Reading side-chain swaps in a nanobody against a DUF427 domain-containing protein

The target is a DUF427 domain-containing protein, modelled with this sequence: MKAIWNDIVLAESDDTVVVEGNHYFPPESLNENYLQTSDHRTTCPWKGRAHYYDLVENGTRAENAAWYYPDPSDEASEIKDHVAFYTSQVEVTE

The starting nanobody, numbered sequentially and not by an antibody scheme, is: QWQLVESGGGLVQAGGSLRLSCTASGFTLSEYGAGWYRQTAGNEREWVAFISPEGNTYYADSVKGRFTISRDNAKNTVYLQMNSLKPEDTAVYYCATYDASEGAADDEELYWGQGTPVTVSS

Predicted structure:
């Protein structure tokens, strides 16, 4: 799987976990040069508190276009620190 | 317009069973995810169970092994089968679904049903 934004590969892995139709990329597969931490937070009813990244490249920014769970519920422990992307902004493909 | 309508609540003896139903109209329930929540007086709503668009099921620890969530796509309906009921399961039970435009779920933007009361007597 690859996550592609603005012709940049943000993540690539054969070990993504699929939850709720979203591919969650292992943290070690991320290209962190294009990720900035965001103060945006949401709470999933069963997974826990989501943290967000902005995607940033050469003055282009996609706000809150990626999310992850640094402290998920026990039920969602397999995706701890894994990152998913909004497919309206990021292409997720094989 | 989107609607969720719960039914099947009532009074039941401890150790008994109930089946809750939640029927959606105005949208296809299986394209989102659907869950059950419950609320006792003076407390916040507590997550109980969730079924994903793919049909994977998840449960709060307090109900694992006793409750089963399922979905009938032809009826646009999600169910909660509640077995081995305890007095502490007494609550108003709500069905909820996510806004699919978000990607990540947000409990502040859930669509909620009206609730169905369940009372478990000792």
């Amino acid at each position: 799987m690859k996550a592609i934004w603005n012709d940049i590969v943000l993540a690539e892995s054969d070990d993504t976990v699929v939850v709720e139709g979203n591919h969650y990329f292992p943290p070690e597969s991320l290209n962190e040069n294009y990720l900035q931490t965001s103060d945006h937070r949401t709470t999933c009813p069963w997974k826990g508190r989501a943290h967000y990244y902005d995607l940033v490249e050469n003055g282009t920014r996609a706000e809150n276009a990626a999310w992850y769970y640094p402290d998920p519920s026990d039920e969602a422990s397999e995706i701890k620190d894994h990152v998913a992307f909004y497919t309206s902004q990021v292409e997720v493909t094989e | 317009q989107w609607q969720l309508v719960e039914s099947g609540g009532g009074l039941v003896q401890a150790g008994g069973s109930l089946r809750l139903s939640c029927t959606a109209s105005g949208f296809t329930l299986s394209e989102y995810g659907a869950g059950w929540y419950r609320q006792t007086a003076g407390n916040e709503r507590e997550w109980v169970a969730f079924i994903s668009p793919e049909g994977n099921t998840y449960y709060a620890d307090s109900v694992k092994g006793r409750f089963t969530i399922s979905r009938d796509n032809a009826k646009n309906t999600v169910y909660l089968q509640m077995n081995s009921l305890k007095p502490e399961d007494t609550a108003v039970y709500y069905c909820a679904t996510y806004d699919a435009s978000e990607g990540a779920a947000d409990d502040e933007e859930l669509y909620w049903g009206q609730g169905t009361p369940v009372t478990v007597s000792s």

All structures and changes in binding here are computed predictions, and none is confirmed by measurement.

Does swapping Y to V at position 58 in CDR2 and G to F at position 103 in CDR3 make the nanobody a less effective binder? Yes, it is predicted to be less effective. Neither design can be placed confidently on the target, so contacts offer no explanation. The start remains the reference, the best design so far.

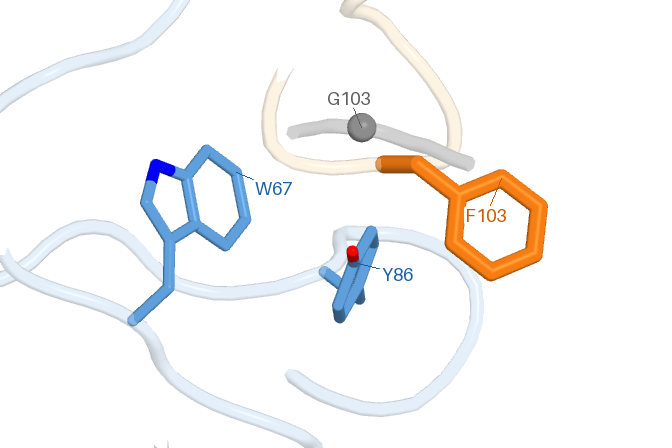
G to F at position 103 is shown with the old residue in gray, the new in orange, and target W67 and Y86 in blue. In every panel, a dashed line is a polar contact in that particular model; the text follows the consensus of the predictions, so the two can differ.

Does Y to L at position 58, with Y to A at position 98 in CDR3, bring stronger binding than the reference? No, predicted binding weakens. Again there is no reliable pose to interpret, and both swaps are dropped.

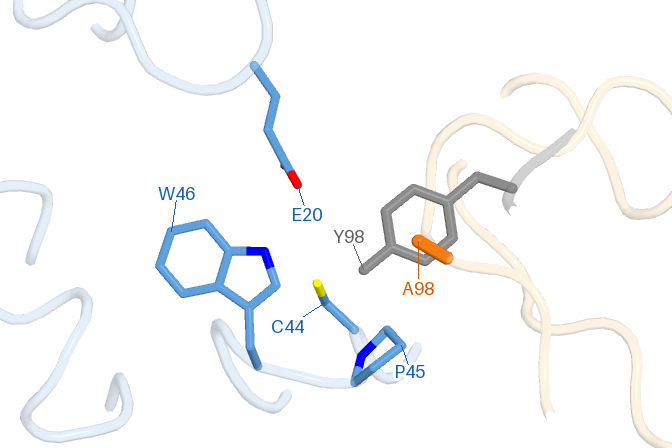
Y to A at position 98 is shown with target E20, C44, P45 and W46.

Is A to F at position 105 in CDR3 harmful or helpful to the complex? Helpful, as modelled. The nanobody now takes a defined pose, with F105 lying against target C44 and P45 and making a backbone hydrogen bond to target T42. A phenyl ring plausibly covers this nonpolar patch as alanine's methyl group cannot. This candidate becomes the reference.

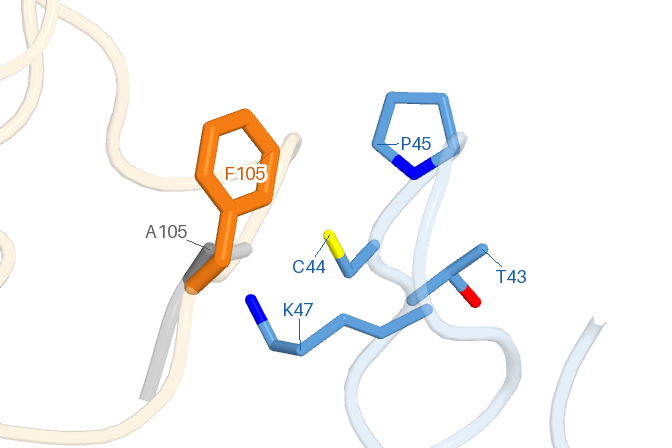
A to F at position 105 is shown with target T43, C44, P45 and K47.

Is binding tighter or looser after E to Q at position 54 in CDR2 and A to D at position 104 in CDR3? Far looser, by prediction, and the pose becomes uncertain. In the reference, E54 rests on target E20 and hydrogen-bonds to the backbone of target G21, while A104 sits against target W67. Pressing a charge against that tryptophan could be costly, though either swap may contribute.

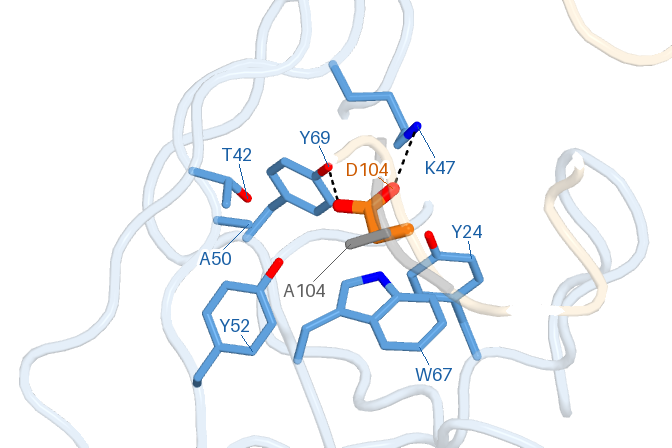
A to D at position 104 is shown with target residues including Y52, W67 and Y69.

Does F to N at position 105, with D to T at position 106, render the binder less effective? Yes, it is expected to be far less effective. The reference has F105 against target C44 and P45, and D106 against target T42, whereas the candidate has no dependable pose. Losing the ring is a likely cause, although the two swaps cannot be separated.

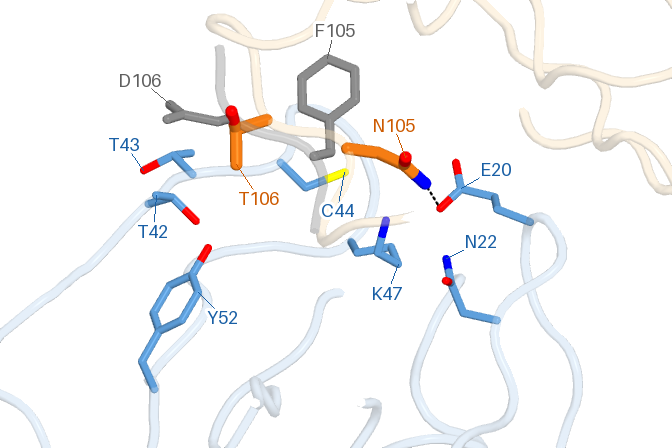
F to N at position 105 and D to T at position 106 are shown with target residues including T42, T43 and C44.

Does Y to I at position 58, with D to H at position 106, strengthen binding? No, computed binding weakens greatly. In the reference, Y58 leans on target W46 and D106 on target T42. With an aromatic ring removed at one site and an acid at the other, the nanobody can no longer be placed reliably.

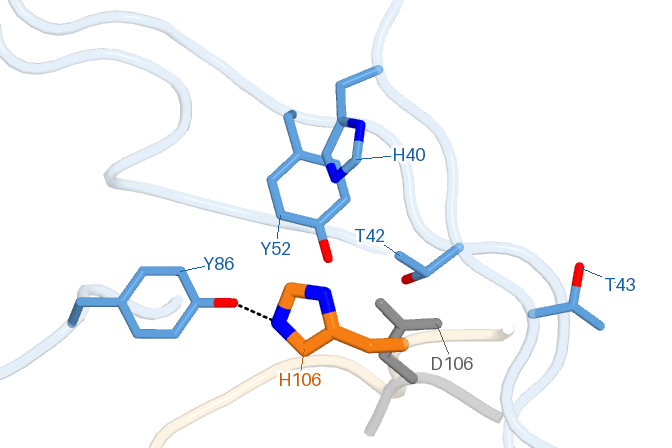
D to H at position 106 is shown with target residues including H40, T42 and T43.

Is E to N at position 54, with Y to I at position 58, harmful or helpful? Harmful, in the prediction. I58 still meets target W46, but the shorter N54 loses the contacts with target E20 and G21. Binder P53 comes to rest on E20, while framework K64 loses its salt bridge to target E75 and binder D107 its backbone hydrogen bond to target T43. The cost seems spread across the interface.

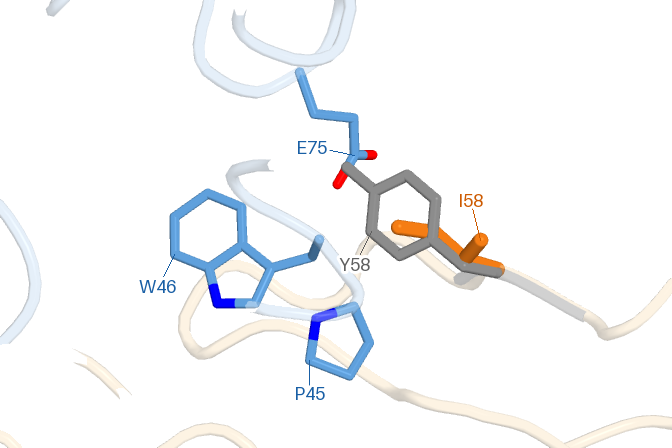
Y to I at position 58 is shown with target P45, W46 and E75, the old binder laid onto the new pose.

Tighter or looser binding after E to D at position 102 and D to E at position 107, both in CDR3? Tighter, as computed. Both swaps keep the charge and alter only reach. E102 grazes target Y86, and D102 also brushes target T87 and S88. Position 107 trades its backbone bond to target T43 for light contact with T43 and P45. These contacts do not explain the gain, but both swaps enter the reference.

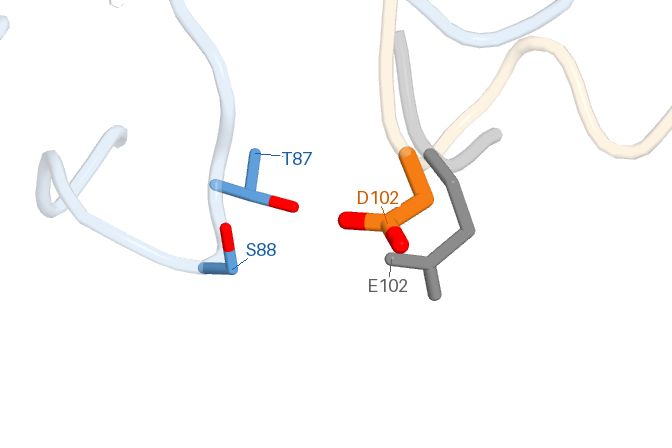
E to D at position 102 is shown with target T87 and S88.

Does P to Y at position 53 in CDR2, with D to E at position 102, make the binder less effective? No, it is predicted to be about equally effective. P53 has no lasting target contact, and Y53 only skims target E20. The longer E102 hydrogen-bonds to target T87, yet the pair brings no clear benefit, so the reference stands.

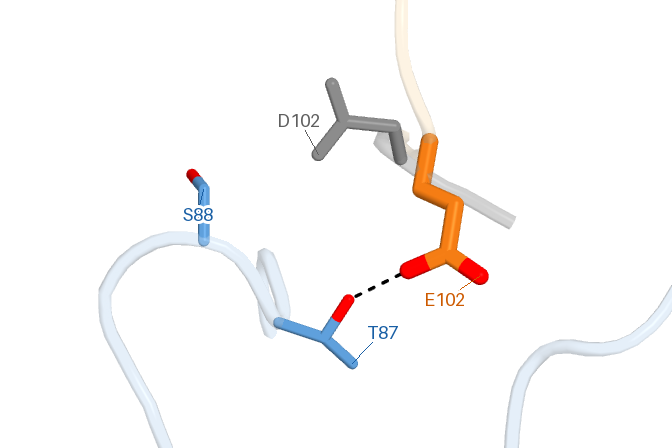
D to E at position 102 is shown with target T87 and S88.

Does Y to V at position 58 alone bring stronger binding? No, modelled binding weakens. Valine touches target W46 and E75 as tyrosine does, but probably offers less surface than the ring. Binder D61 also ends up near the like-charged target E75, which may offset a new hydrogen bond from binder Y98 to target E20.

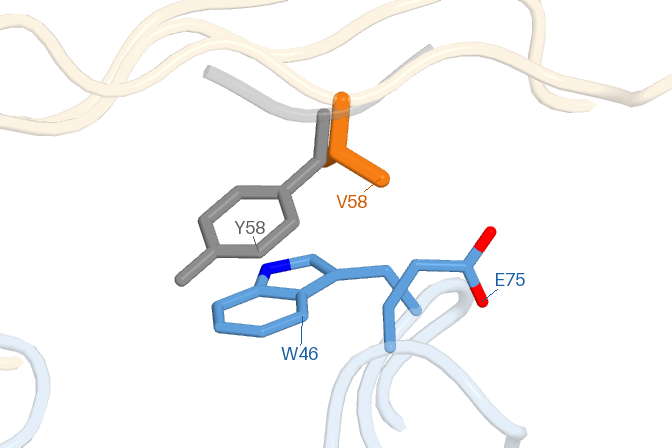
Y to V at position 58 is shown with target W46 and E75.

Is S to A at position 101 in CDR3 harmful or helpful? Neither; the prediction is roughly neutral. Both residues only brush target T87, suggesting that the serine hydroxyl adds little. The reference keeps S101.

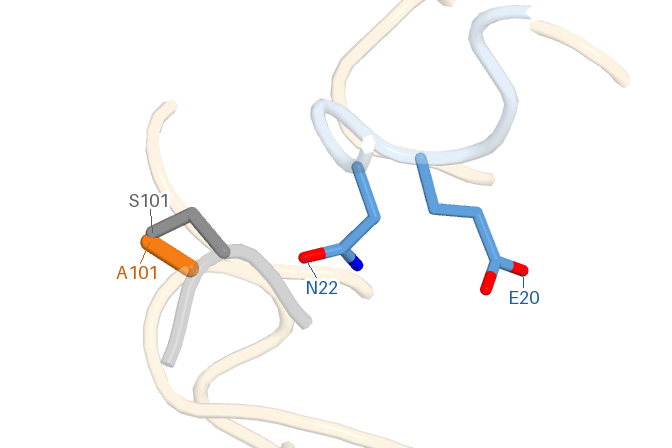
S to A at position 101 is shown with target E20 and N22.

Tighter or looser after F to M at position 50 in CDR2 and D to V at position 102? Neither, really, in the prediction. F50 sits against target W46, which M50 scarcely reaches, and V102 keeps only a faint contact with target Y86. Binder Y98 gains packing and a hydrogen bond with target E20, perhaps compensating. Neither swap is kept.

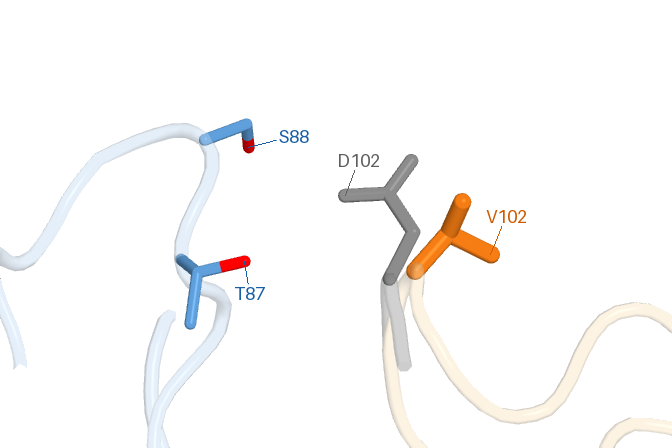
D to V at position 102 is shown with target T87 and S88.

Does D to Y at position 102, with D to F at position 106, leave the binder less effective? Yes, far less, as modelled. Y102 merely grazes target Y86, and F106 lies against target T42 as D106 does. The contacts change too little to explain the loss, though two bulky rings may suit this loop poorly in place of two small acids.

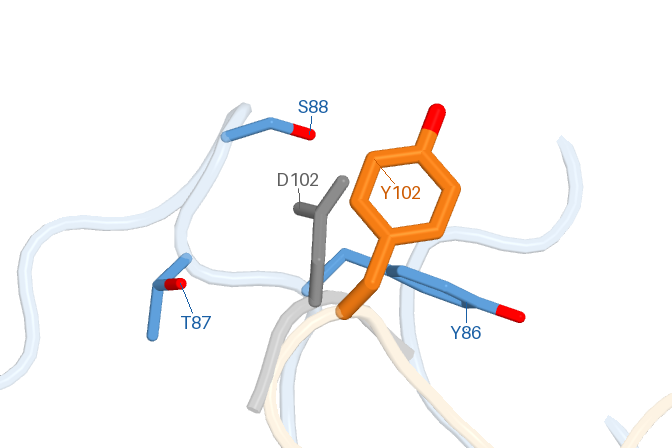
D to Y at position 102 is shown with target Y86, T87 and S88.

Does G to Y at position 33 in CDR1, with D to N at position 102, bring stronger binding? Yes, stronger binding is predicted. Where glycine makes no steady contact, Y33 nestles against target E20 and W46 and hydrogen-bonds to E20. Binder Y58 also gains a hydrogen bond to E20, and binder E107 settles against target T43. N102 only brushes target Y86, so Y33 looks the likelier contributor, though it is not tested alone. Both swaps join the reference.

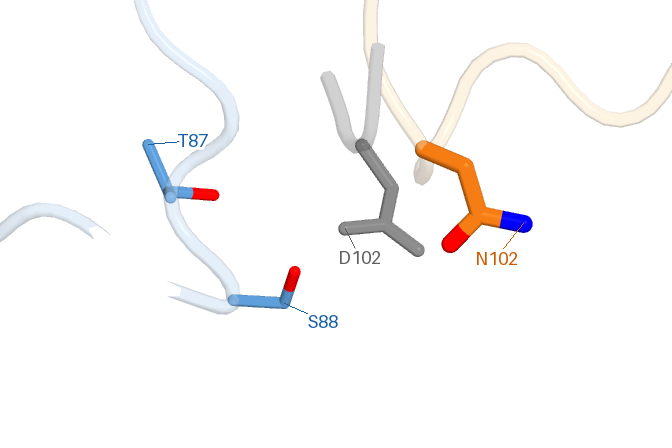
D to N at position 102 is shown with target T87 and S88.

Is E to I at position 107 harmful or helpful? Very harmful, by prediction. In the current reference, E107 rests on target T43 and the two backbones share a hydrogen bond, whereas I107 holds no steady contact. The links from binder Y58 to target E20 and binder K64 to target E75 also vanish. New contacts from binder A100 and F105 do not make up the loss. The branched, nonpolar side chain may shift how the loop sits.

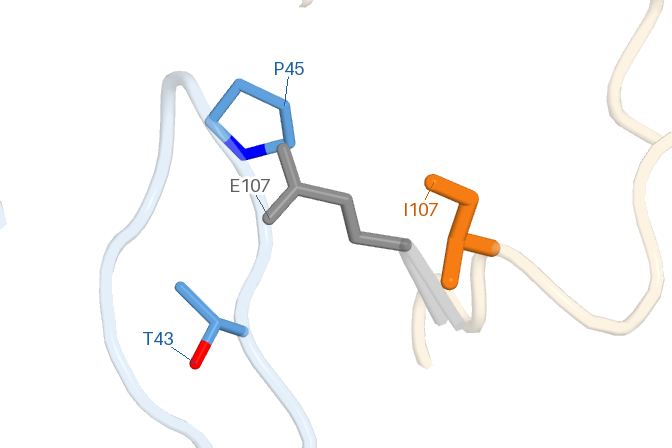
E to I at position 107 is shown with target T43 and P45.

Tighter or looser after G to I at position 103? Looser, as computed. Glycine lightly touches target N22, W67 and Y86, while isoleucine presses on Y86 alone. Firmer contact need not help, and this spot may depend on glycine's small size or backbone freedom.

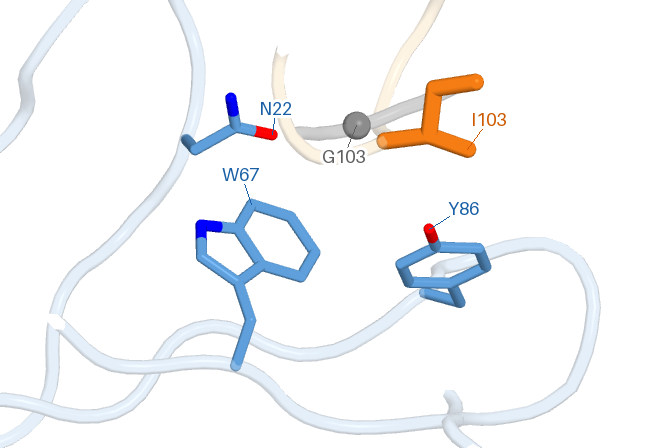
G to I at position 103 is shown with target N22, W67 and Y86.

Does A to L at position 104 render the binder less effective? Yes, it is predicted to be far less effective. Leucine keeps alanine's contact with target W67 and adds target Y86. Since both side chains are nonpolar, the likely problem is too much bulk among the target's rings.

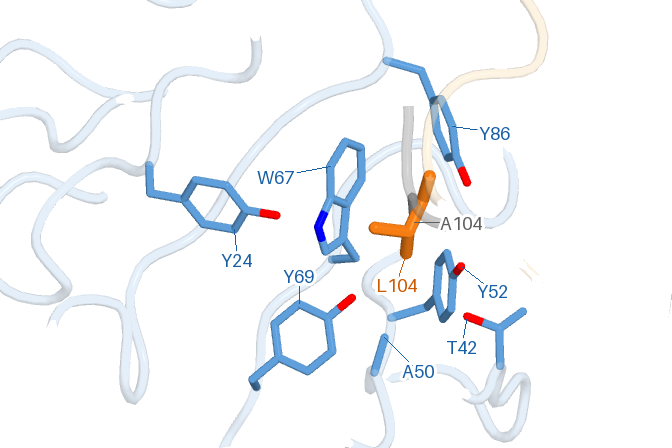
A to L at position 104 is shown with target residues including Y52, W67 and Y86.

Does Y to H at position 33, with Y to F at position 58, strengthen binding? No, modelled binding weakens sharply. H33 keeps the hydrogen bond to target E20 and the packing against E20 and W46. F58 still meets W46 but lacks the hydroxyl that bonds to E20, and binder E107 loses its hold on target T43. That hydroxyl may matter, but so may the smaller ring at 33.

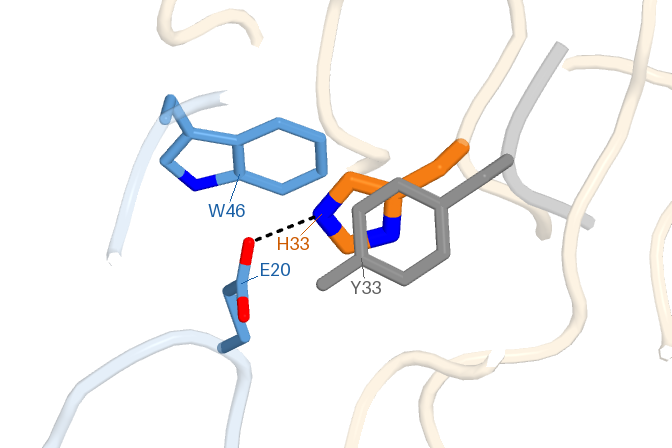
Y to H at position 33 is shown with target E20 and W46.

Is N to R at position 102 harmful or helpful? Harmful, in the prediction. Both residues make only glancing contact with target Y86, and binder F105 even gains a backbone hydrogen bond to target T42, so the contacts leave the loss unexplained. The reference keeps N102.

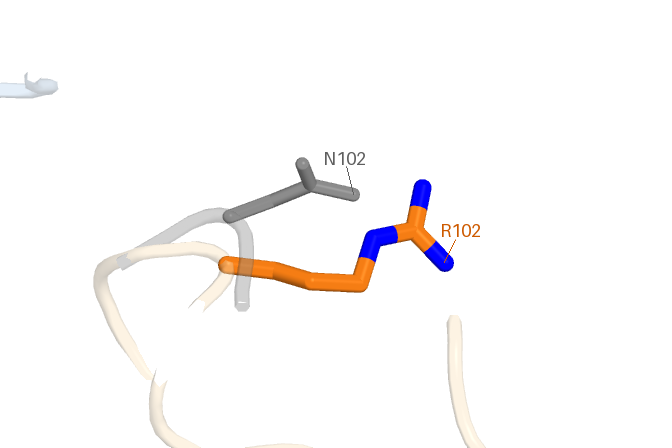
N to R at position 102 is shown, with no target residue close enough to draw.

The best design carries G to Y at position 33, E to N at position 102, A to F at position 105 and D to E at position 107. It is predicted to bind far better than the start, with moderate confidence in its interface. Its sequence is: QWQLVESGGGLVQAGGSLRLSCTASGFTLSEYYAGWYRQTAGNEREWVAFISPEGNTYYADSVKGRFTISRDNAKNTVYLQMNSLKPEDTAVYYCATYDASNGAFDEEELYWGQGTPVTVSS

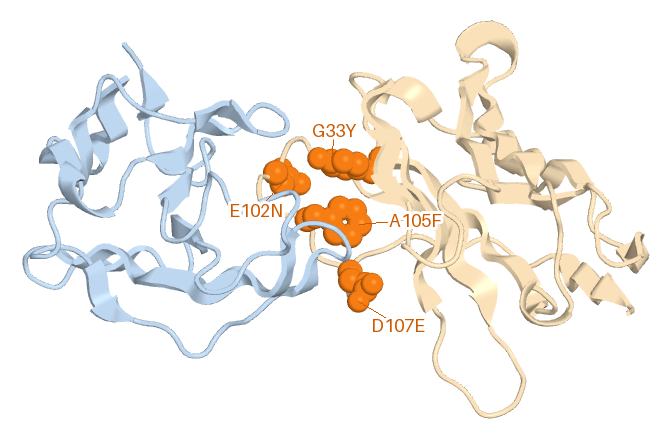
The final complex is shown with the target in pale blue, the binder in pale orange, and the side chains that differ from the start as orange spheres.

The predictions favor a binder that covers target C44, P45 and W46 with aromatic rings. Binder F105 spans all three, framework W47 meets P45 and W46, and binder Y33, F50 and Y58 gather around W46. Tyrosine suits positions 33 and 58, probably because it can also hydrogen-bond to target E20. Around this core, the favored binder has lysine at 64 to pair with target E75, glycine at 103, a small alanine at 104 against target W67, aspartate at 106 against target T42, and glutamate at 107 along target T43.

Binder positions 101 and 102 touch the target lightly and allow more variety, although arginine at 102 is disfavored. The predictions also argue against aliphatic replacements at 58, added bulk at 103 or 104, and isoleucine at 107. On the evidence of paired swaps, they further discourage giving up the ring at 105 or the aspartate at 106.